Client: The target is Peptidase M15B and M15C DD-carboxypeptidase VanY/endolysin from Akkermansia.

Target sequence: MADSISDLQKDTFYWQRLLRLAGYYHGAIDGIPGNGTRNGTERWSTDADRYKMETGCFDERTERNISTLLPEAQKAARQWFKLARNEAANQGYEAKIICGTRTYAEQNDLYRQRPKVTNARGGQSWHNFGLAWDFGIFQDRNYLPNHPLYTTLGKLYAKIDGLEWGGTWKSFTDPPHLQLHQFGSISEARRSFET

Starting binder: QLSDDERVRAMYITAKKIRLLKKMLEIKKRRKEQGLEDDENVDIPGEGIFPAGEADDLSEDVLTSLIAELKKLLEELQAQ

The two are predicted to dock like this:
Amino acid sequence: MADSISDLQKDTFYWQRLLRLAGYYHGAIDGIPGNGTRNGTERWSTDADRYKMETGCFDERTERNISTLLPEAQKAARQWFKLARNEAANQGYEAKIICGTRTYAEQNDLYRQRPKVTNARGGQSWHNFGLAWDFGIFQDRNYLPNHPLYTTLGKLYAKIDGLEWGGTWKSFTDPPHLQLHQFGSISEARRSFET
Amino acid sequence: QLSDDERVRAMYITAKKIRLLKKMLEIKKRRKEQGLEDDENVDIPGEGIFPAGEADDLSEDVLTSLIAELKKLLEELQAQ
Repeated sequence: MADSISDLQKDTFYWQRLLRLAGYYHGAIDGIPGNGTRNGTERWSTDADRYKMETGCFDERTERNISTLLPEAQKAARQWFKLARNEAANQGYEAKIICGTRTYAEQNDLYRQRPKVTNARGGQSWHNFGLAWDFGIFQDRNYLPNHPLYTTLGKLYAKIDGLEWGGTWKSFTDPPHLQLHQFGSISEARRSFET
Repeated sequence: QLSDDERVRAMYITAKKIRLLKKMLEIKKRRKEQGLEDDENVDIPGEGIFPAGEADDLSEDVLTSLIAELKKLLEELQAQ
């Protein structure tokens, strides 16, 4: 799982596809970090830094995971997290963003584990496209994977334009999951990412 | 001797495994309640149709045991 943006940037093919999906890169997906890739990376960093200045800096884990998202998703995640962090703190808990972008390779590794972590292969998860993040609730270093706050914090998605919350999903409800709605389907996102 | 990053990642992954196993167990129990065979889809009202899959080959006893083992692992990770 990518723990920071630098892990994503080491996979130049994947990084070029993320840059293209974000609209910052229009060159070949060739695995060569030339001028187009560097310029796209600078534009990504500039927009990401602007959104970070608008909210201030969060905890290190949250910042690392946010940094792996497309800049527009980083903006939305920051707006949501500012609200979510305050609500969790008011109740005596700490919220953190604990997962951001996963590459196809990382997704496939999770899919192949036994017991399974996920039913989604590479290209079948919104996390593969820099559009989705998972949060966690913590108390005194304890990770609480089940807690009423997942619903309370997840519902804050409605206050931020363009968000979708996994807690509304019928077939497999996923209360820790949020995403920026940018495509009508995962197939559309995958097609855009791969072309 | 996990780093804090490794510990949180391990807890996150363990929790996701538990959640998926619990869903599989729920689906398997619903098949029995509806009188369905292991190769039949199950309709859970308000949640949709769940097709027969690879995890459906695990017995309820095996699923329950795996969930208990992973819950124990999660507790151990918390204590580090």

Consultant: Every structure and effect on binding here is computed by a prediction model, not measured.

Client: What does Thr14Val/Ala15Ser/Arg30Lys/Leu36Ile do to the binder? Only Ala15, in its first helix, touches the target, at Pro145.

Consultant: It is predicted to be neutral, so the start remains the reference. Ser15 keeps that contact, probably because it is similarly small.

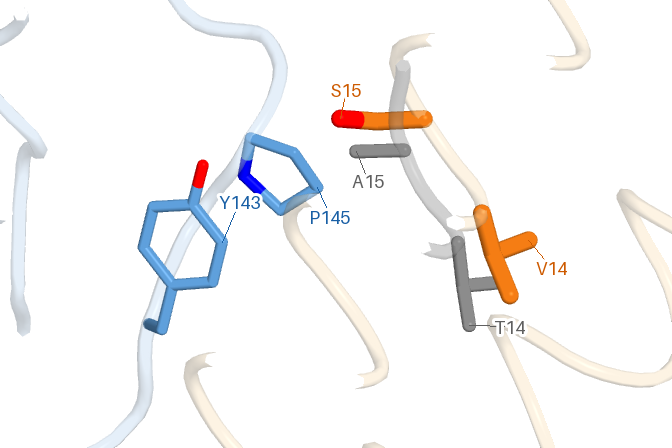
Ala15Ser and Thr14Val near target Tyr143 and Pro145, with old side chains gray, new ones orange and target residues blue. These views use one predicted model apiece and draw its polar contacts as dashes; some don't hold up in repeat predictions, and the text doesn't count them.

Client: And Ala52Gly/Leu58Tyr/Leu74Ile/Gln78Asn? In the second helix, Leu74 meets target Pro145, while Gln78 contacts Asn142 and Tyr143. The two loop residues have no steady partner.

Consultant: That is a predicted gain and becomes the reference. Ile74 and Asn78 preserve those contacts, and Asn78 adds a backbone hydrogen bond to target Arg141. That may help, though no edit is isolated.

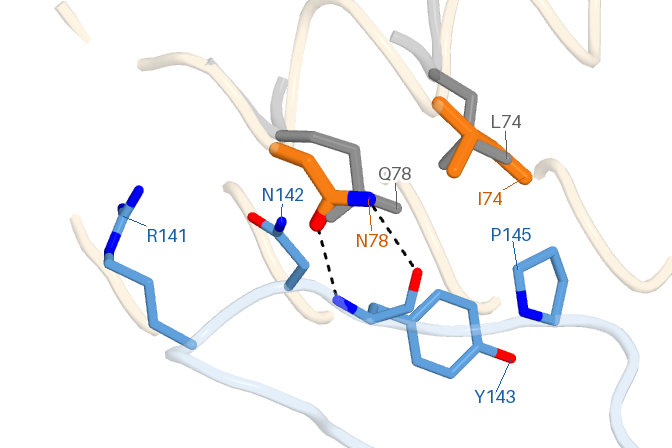
Gln78Asn and Leu74Ile beside target Arg141, Asn142, Tyr143 and Pro145.

Client: What about Arg7Asp/Ala79Glu? Arg7 sits near the like charge of target Arg141; Ala79 has no partner.

Consultant: Predicted binding is unchanged. Asp7 finds no partner, and binder residues 78 and 80 lose their backbone bonds to Arg141, perhaps offsetting any relief from repulsion.

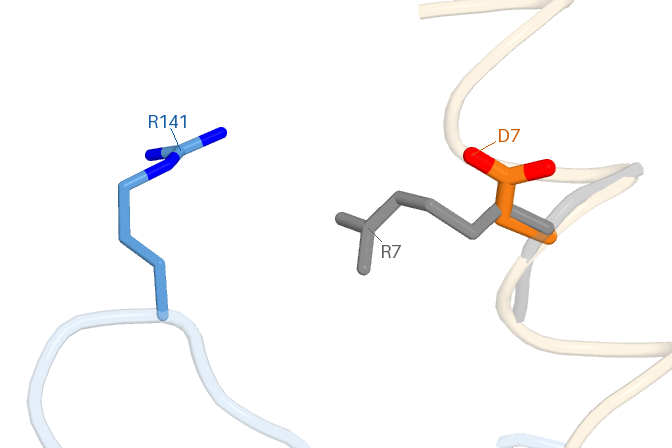
Arg7Asp near target Arg141.

Client: How does Val8Ile/Phe50Asn fare? Val8 rests against target Arg61, Ile98 and Phe138; Phe50, on the second strand, grazes Asn119.

Consultant: The mutant is predicted to be neutral. Asn50 makes no lasting contact, while Ile8 keeps all of valine's partners, suggesting room for a slightly larger hydrophobic group.

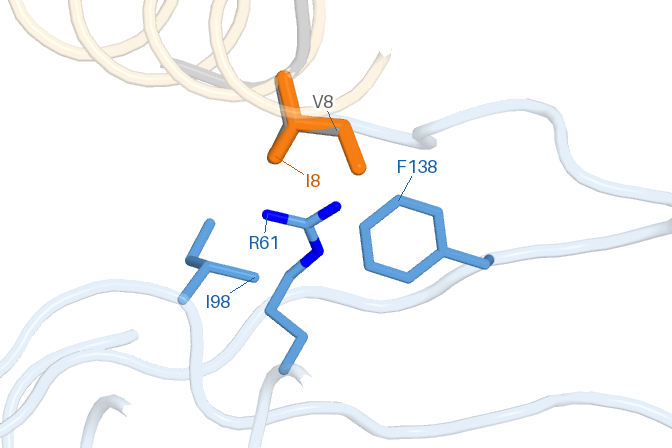
Val8Ile with target Arg61, Ile98 and Phe138.

Client: Take Val8Ala/Leu20His/Gly46His/Ala79Val. Val8 occupies that same patch, and Leu20 lies against target Lys116, Val117 and Phe172. Gly46's backbone bonds to Ser125; Ala79 is free.

Consultant: A large predicted loss. Ala8 only brushes Arg61, His20 retains just Lys116, and His46 meets Trp169. Thinner hydrophobic packing at 8 and 20 is a plausible cause, though the effects cannot be separated.

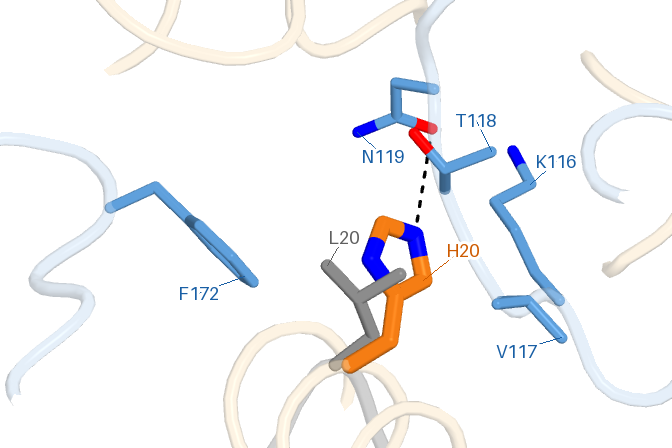
Leu20His with target Lys116, Val117, Thr118, Asn119 and Phe172.

Client: What of Asp4Tyr/Asp5Glu/Lys16Val/Asn78Trp? Both aspartates form salt bridges with target Arg61, Asp5 also with Arg64. Lys16 touches Val117 near Arg102, and Asn78 holds the Arg141 loop.

Consultant: No predicted gain or loss, but the binder adopts a different pose. The salt bridges disappear, Val16 contacts target Met1, Ile98 and Cys99, and Trp78 leans on Arg141. New packing may compensate.

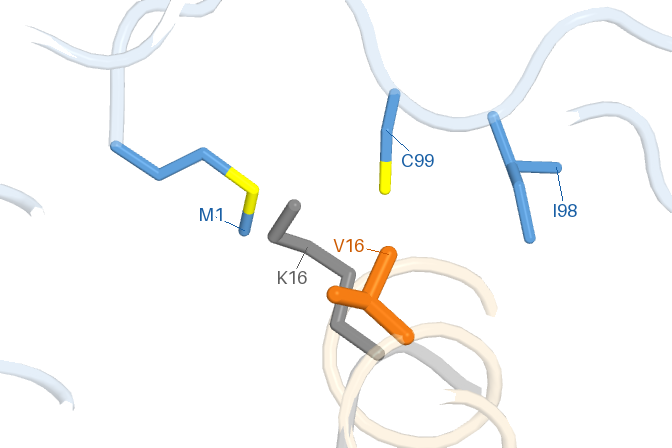
Lys16Val with target Met1, Ile98 and Cys99, the old binder overlaid on the new pose.

Client: And Ala15Met/Lys17Asp/Pro51Ile/Glu54Asp? Ala15 now touches target Tyr143; Lys17 hydrogen-bonds to Gln113 and lies across Pro115 and Val117. Pro51 grazes Asn119, and Glu54 pairs with Lys116.

Consultant: It is predicted to bind far more weakly, in a shifted pose. Met15 reaches target Pro145 and Asn146, Ile51 gains a backbone bond to Lys116, and Asp54 loses its salt bridge. Asp17 hardly contacts anything, perhaps being too short, though methionine's bulk could also displace the helix.

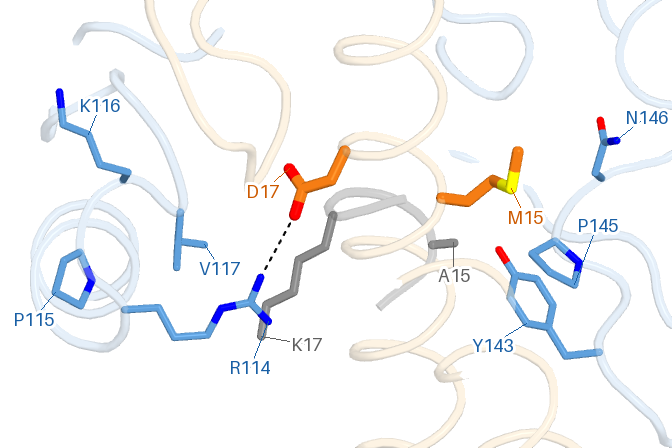
Lys17Asp and Ala15Met by target Arg114 through Val117, Tyr143, Pro145 and Asn146.

Client: What happens with Arg9Ala/Lys16Ser/Lys17Asp/Glu54Gln? Arg9 touches target Met1 and pairs with Asp3; the others make the contacts just described.

Consultant: That is predicted to be strongly deleterious, and no reliable pose emerges, so contacts cannot explain it. Lys17Asp appears in both of these losses, making it a suspect, although this mutant also strips other positive charges from the helix.

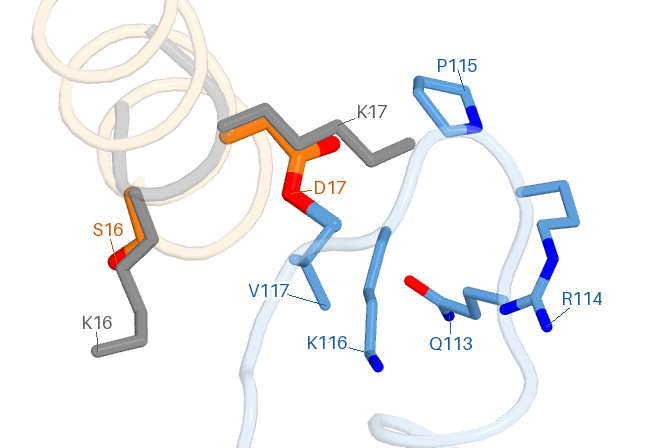
Lys17Asp and Lys16Ser with target Gln113 through Val117.

Client: Consider Arg9Lys/Ala15Ser/Gly46Gln/Glu54Ala. The old residues engage target Met1 and Asp3, Tyr143, Ser125 and Lys116, respectively.

Consultant: The predicted effect is neutral. Lys9 preserves arginine's contacts, Ser15 hydrogen-bonds to Tyr143, and Gln46 touches Ile186. Ala54 gives up the salt bridge, which therefore seems dispensable.

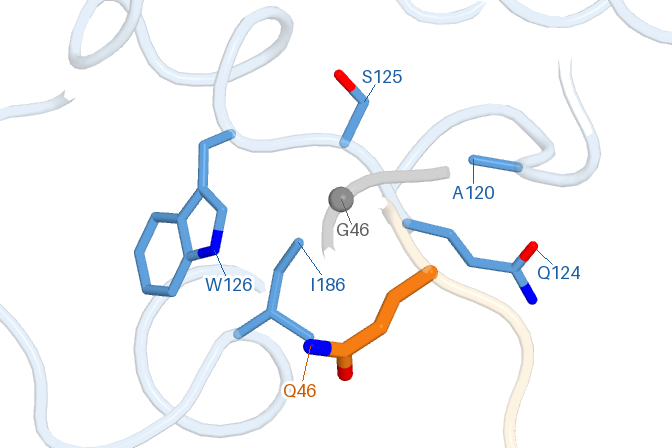
Gly46Gln near target Ala120, Gln124, Ser125, Trp126 and Ile186.

Client: And Arg9Gln/Ile49Glu/Phe50Met/Pro51Val? Arg9 pairs with target Asp3, Ile49's backbone bonds to Asn119, and the other two skim Asn119.

Consultant: It is predicted to bind about as well. Both the salt bridge and the backbone bond go, leaving glancing contacts at most, so these positions probably contribute little.

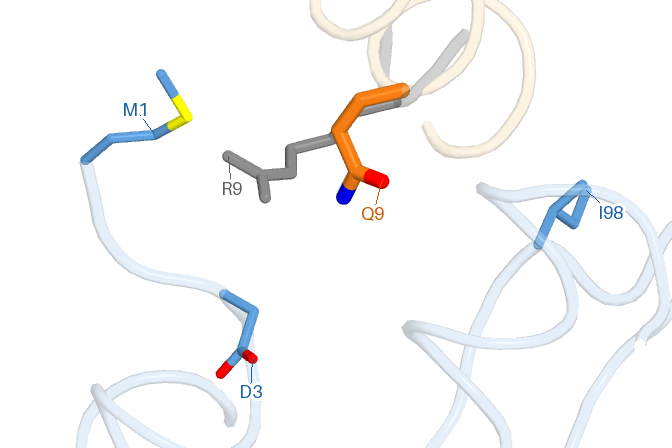
Arg9Gln with target Met1, Asp3 and Ile98.

Client: How about Asp43Arg/Gly46Asp/Glu47Ile/Ile49Val? Glu47 pairs with target Arg102, sits near Asp174 and hydrogen-bonds along Thr118 to Ala120. Asp43 brushes Ser171, while Gly46 and Ile49 make their backbone bonds.

Consultant: This too is predicted to be neutral. Asp46 hydrogen-bonds to target Ser125 and Trp126, and Ile47 settles against Asn119 and Phe172, possibly balancing the lost salt bridge.

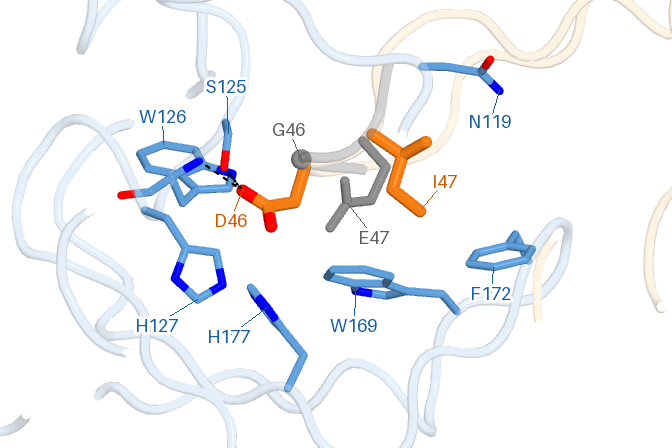
Glu47Ile and Gly46Asp amid target Asn119, Ser125, Trp126, His127, Trp169, Phe172 and His177.

Client: What about Lys23Arg/Glu47Gln/Gly48Ala/Glu54His? Lys23, in the first helix, bonds to target Ser171's backbone and touches Phe172. Glu47 has that polar network, Gly48 skims Asn119 and Ala120, and Glu54 pairs with Lys116.

Consultant: Predicted binding holds steady. Arg23 reproduces lysine's contacts, Gln47 and Ala48 merely graze Asn119, and His54 has no partner. Glu47's network apparently matters less than it looks.

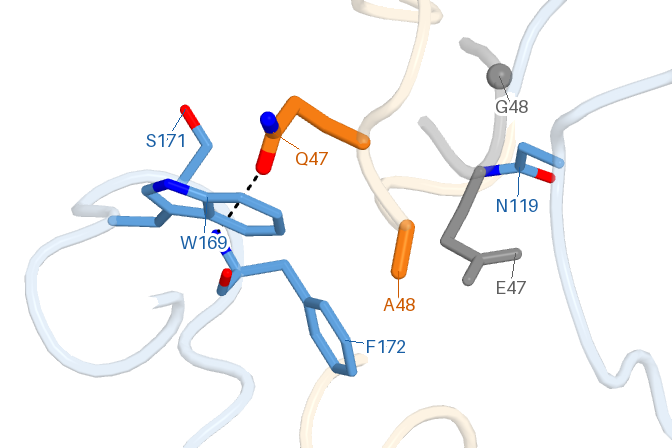
Glu47Gln and Gly48Ala near target Asn119, Trp169, Ser171 and Phe172, the old binder overlaid on the new pose.

Client: And Ile13Val/Lys23Arg/Pro45Arg/Glu47Asp? Ile13 touches target Met1 and Leu110, and Pro45 touches Trp169; Lys23 and Glu47 are as before.

Consultant: The prediction is neutral again. Val13 switches to target Val117, Arg23 and Arg45 keep their predecessors' partners, and Asp47 merely sits near Asp174. Position 47 seems broadly tolerant.

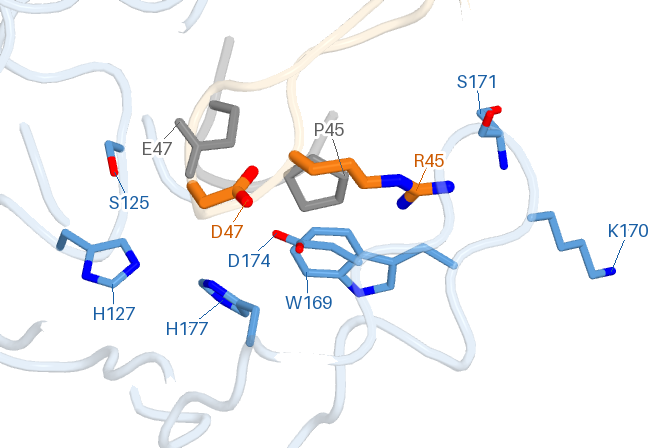
Glu47Asp and Pro45Arg near target Ser125, His127, Trp169, Lys170, Ser171, Asp174 and His177, the old binder overlaid on the new pose.

Client: What does Val8Ile/Val42Pro do? Val8 meets target Arg61, Ile98 and Phe138; Val42, on the first strand, meets Ser171.

Consultant: Neither a gain nor a loss is predicted. Both replacements keep those contacts, again suggesting that isoleucine substitutes for valine at 8.

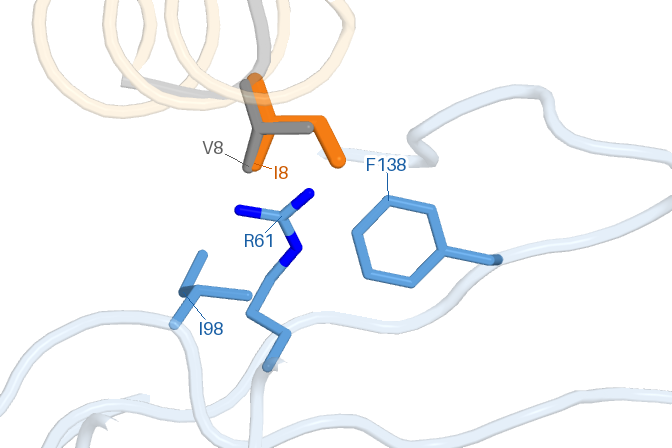
Val8Ile against target Arg61, Ile98 and Phe138.

Client: And Lys17Arg/Met24Gln? Lys17 engages target Gln113, Pro115 and Val117, while Met24, further along the helix, has no steady contact.

Consultant: It is predicted to bind more tightly and becomes the reference. Arg17 keeps those partners and adds a hydrogen bond to Pro115's backbone, which suits its broad, donor-rich tip. That is the likelier cause, as Gln24 stays unengaged, but neither edit appears alone.

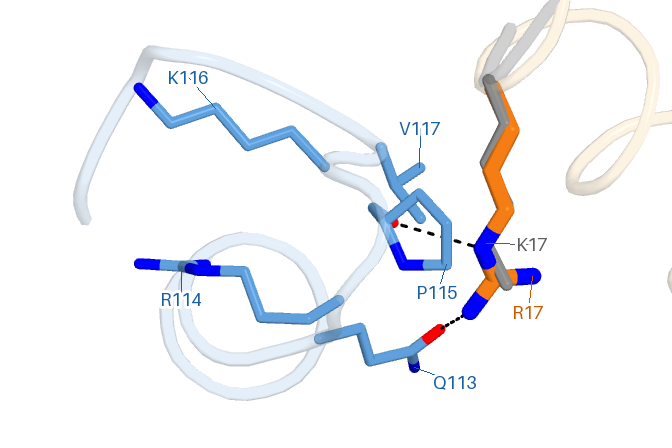
Lys17Arg beside target Gln113 through Val117.

Client: What about Asp56Glu/Thr64Ile? Asp56, in a loop, forms a salt bridge with target Arg114; Thr64, in the second helix, has no partner.

Consultant: That is predicted to be deleterious. Neither new residue holds the target, and binder Glu47 and Phe50 lose Ser171. The longer acid may fit Arg114 poorly, though Ile64 could contribute.

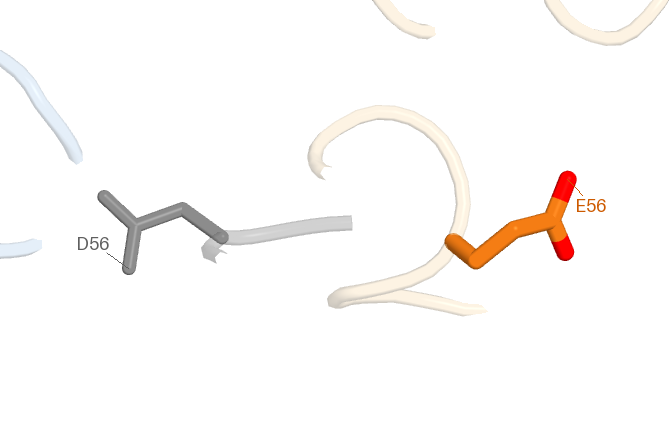
Asp56Glu, the old binder overlaid on the new pose, with no target residue close enough to draw.

Client: And Arg7Asp/Val8Asn/Tyr12Leu/Arg19Asn? Arg7 neighbors target Arg141, and Val8 touches Arg61 and Phe138. Tyr12 covers Ile98 and Cys99 and hydrogen-bonds to Arg102 and Asp134. Arg19 touches Phe172, bonds to Thr173's backbone and pairs with Asp174.

Consultant: The predicted loss is large, and the pose shifts. Asn8 retains only Phe138, Leu12 lacks tyrosine's hydrogen-bonding hydroxyl, and Asn19 keeps only Phe172. Since Arg7Asp was tolerated earlier, these three probably bear the cost, in unknown shares.

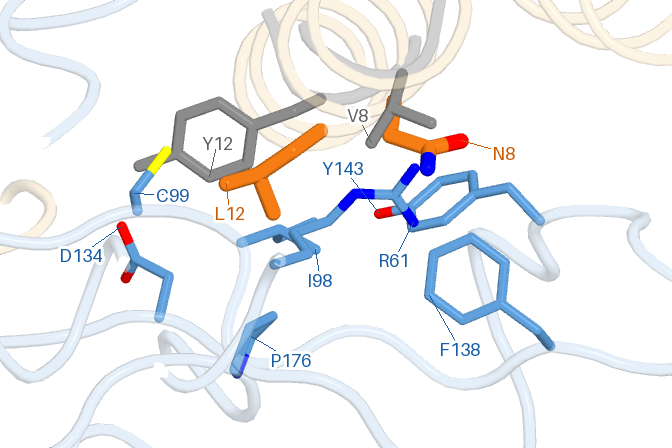
Tyr12Leu and Val8Asn among target Arg61, Ile98, Cys99, Asp134, Phe138, Tyr143 and Pro176.

Client: Which design is best overall?

Consultant: The one carrying Lys17Arg/Met24Gln/Ala52Gly/Leu58Tyr/Leu74Ile/Gln78Asn, predicted to bind more tightly than the start through a confidently modelled interface.

Final sequence: QLSDDERVRAMYITAKRIRLLKKQLEIKKRRKEQGLEDDENVDIPGEGIFPGGEADDYSEDVLTSLIAELKKLIEELNAQ

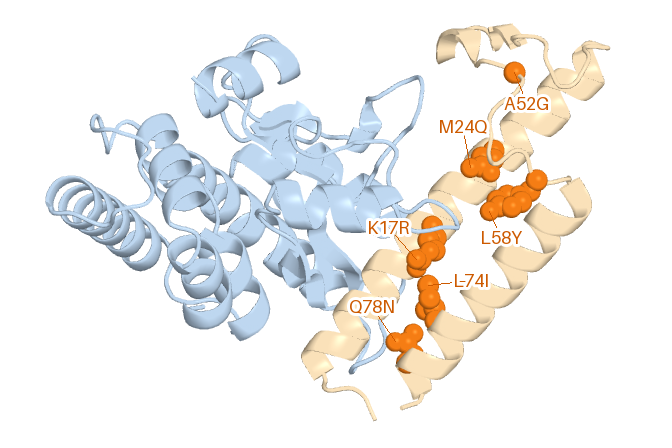
The final complex, target pale blue and binder pale orange, with side chains that differ from the start as orange spheres.

Client: So what does this target want?

Consultant: The predictions favor an interface carried by the binder's first helix: valine or isoleucine at 8 against target Phe138, tyrosine at 12 for Arg102 and Asp134, and a small residue at 15. They favor arginine at 17 for Gln113 and Pro115, arginine at 19 for Asp174, leucine at 20 between Val117 and Phe172, and lysine or arginine at 23.

Binder Asp56 and Asn78 appear to support the edges, while 9, 47 and 54 tolerate variety. Although the evidence comes from combined edits, the predictions argue against aspartate at 17, small or polar residues at 8, histidine at 20, lengthening Asp56, and giving up the polar contacts of Tyr12 and Arg19.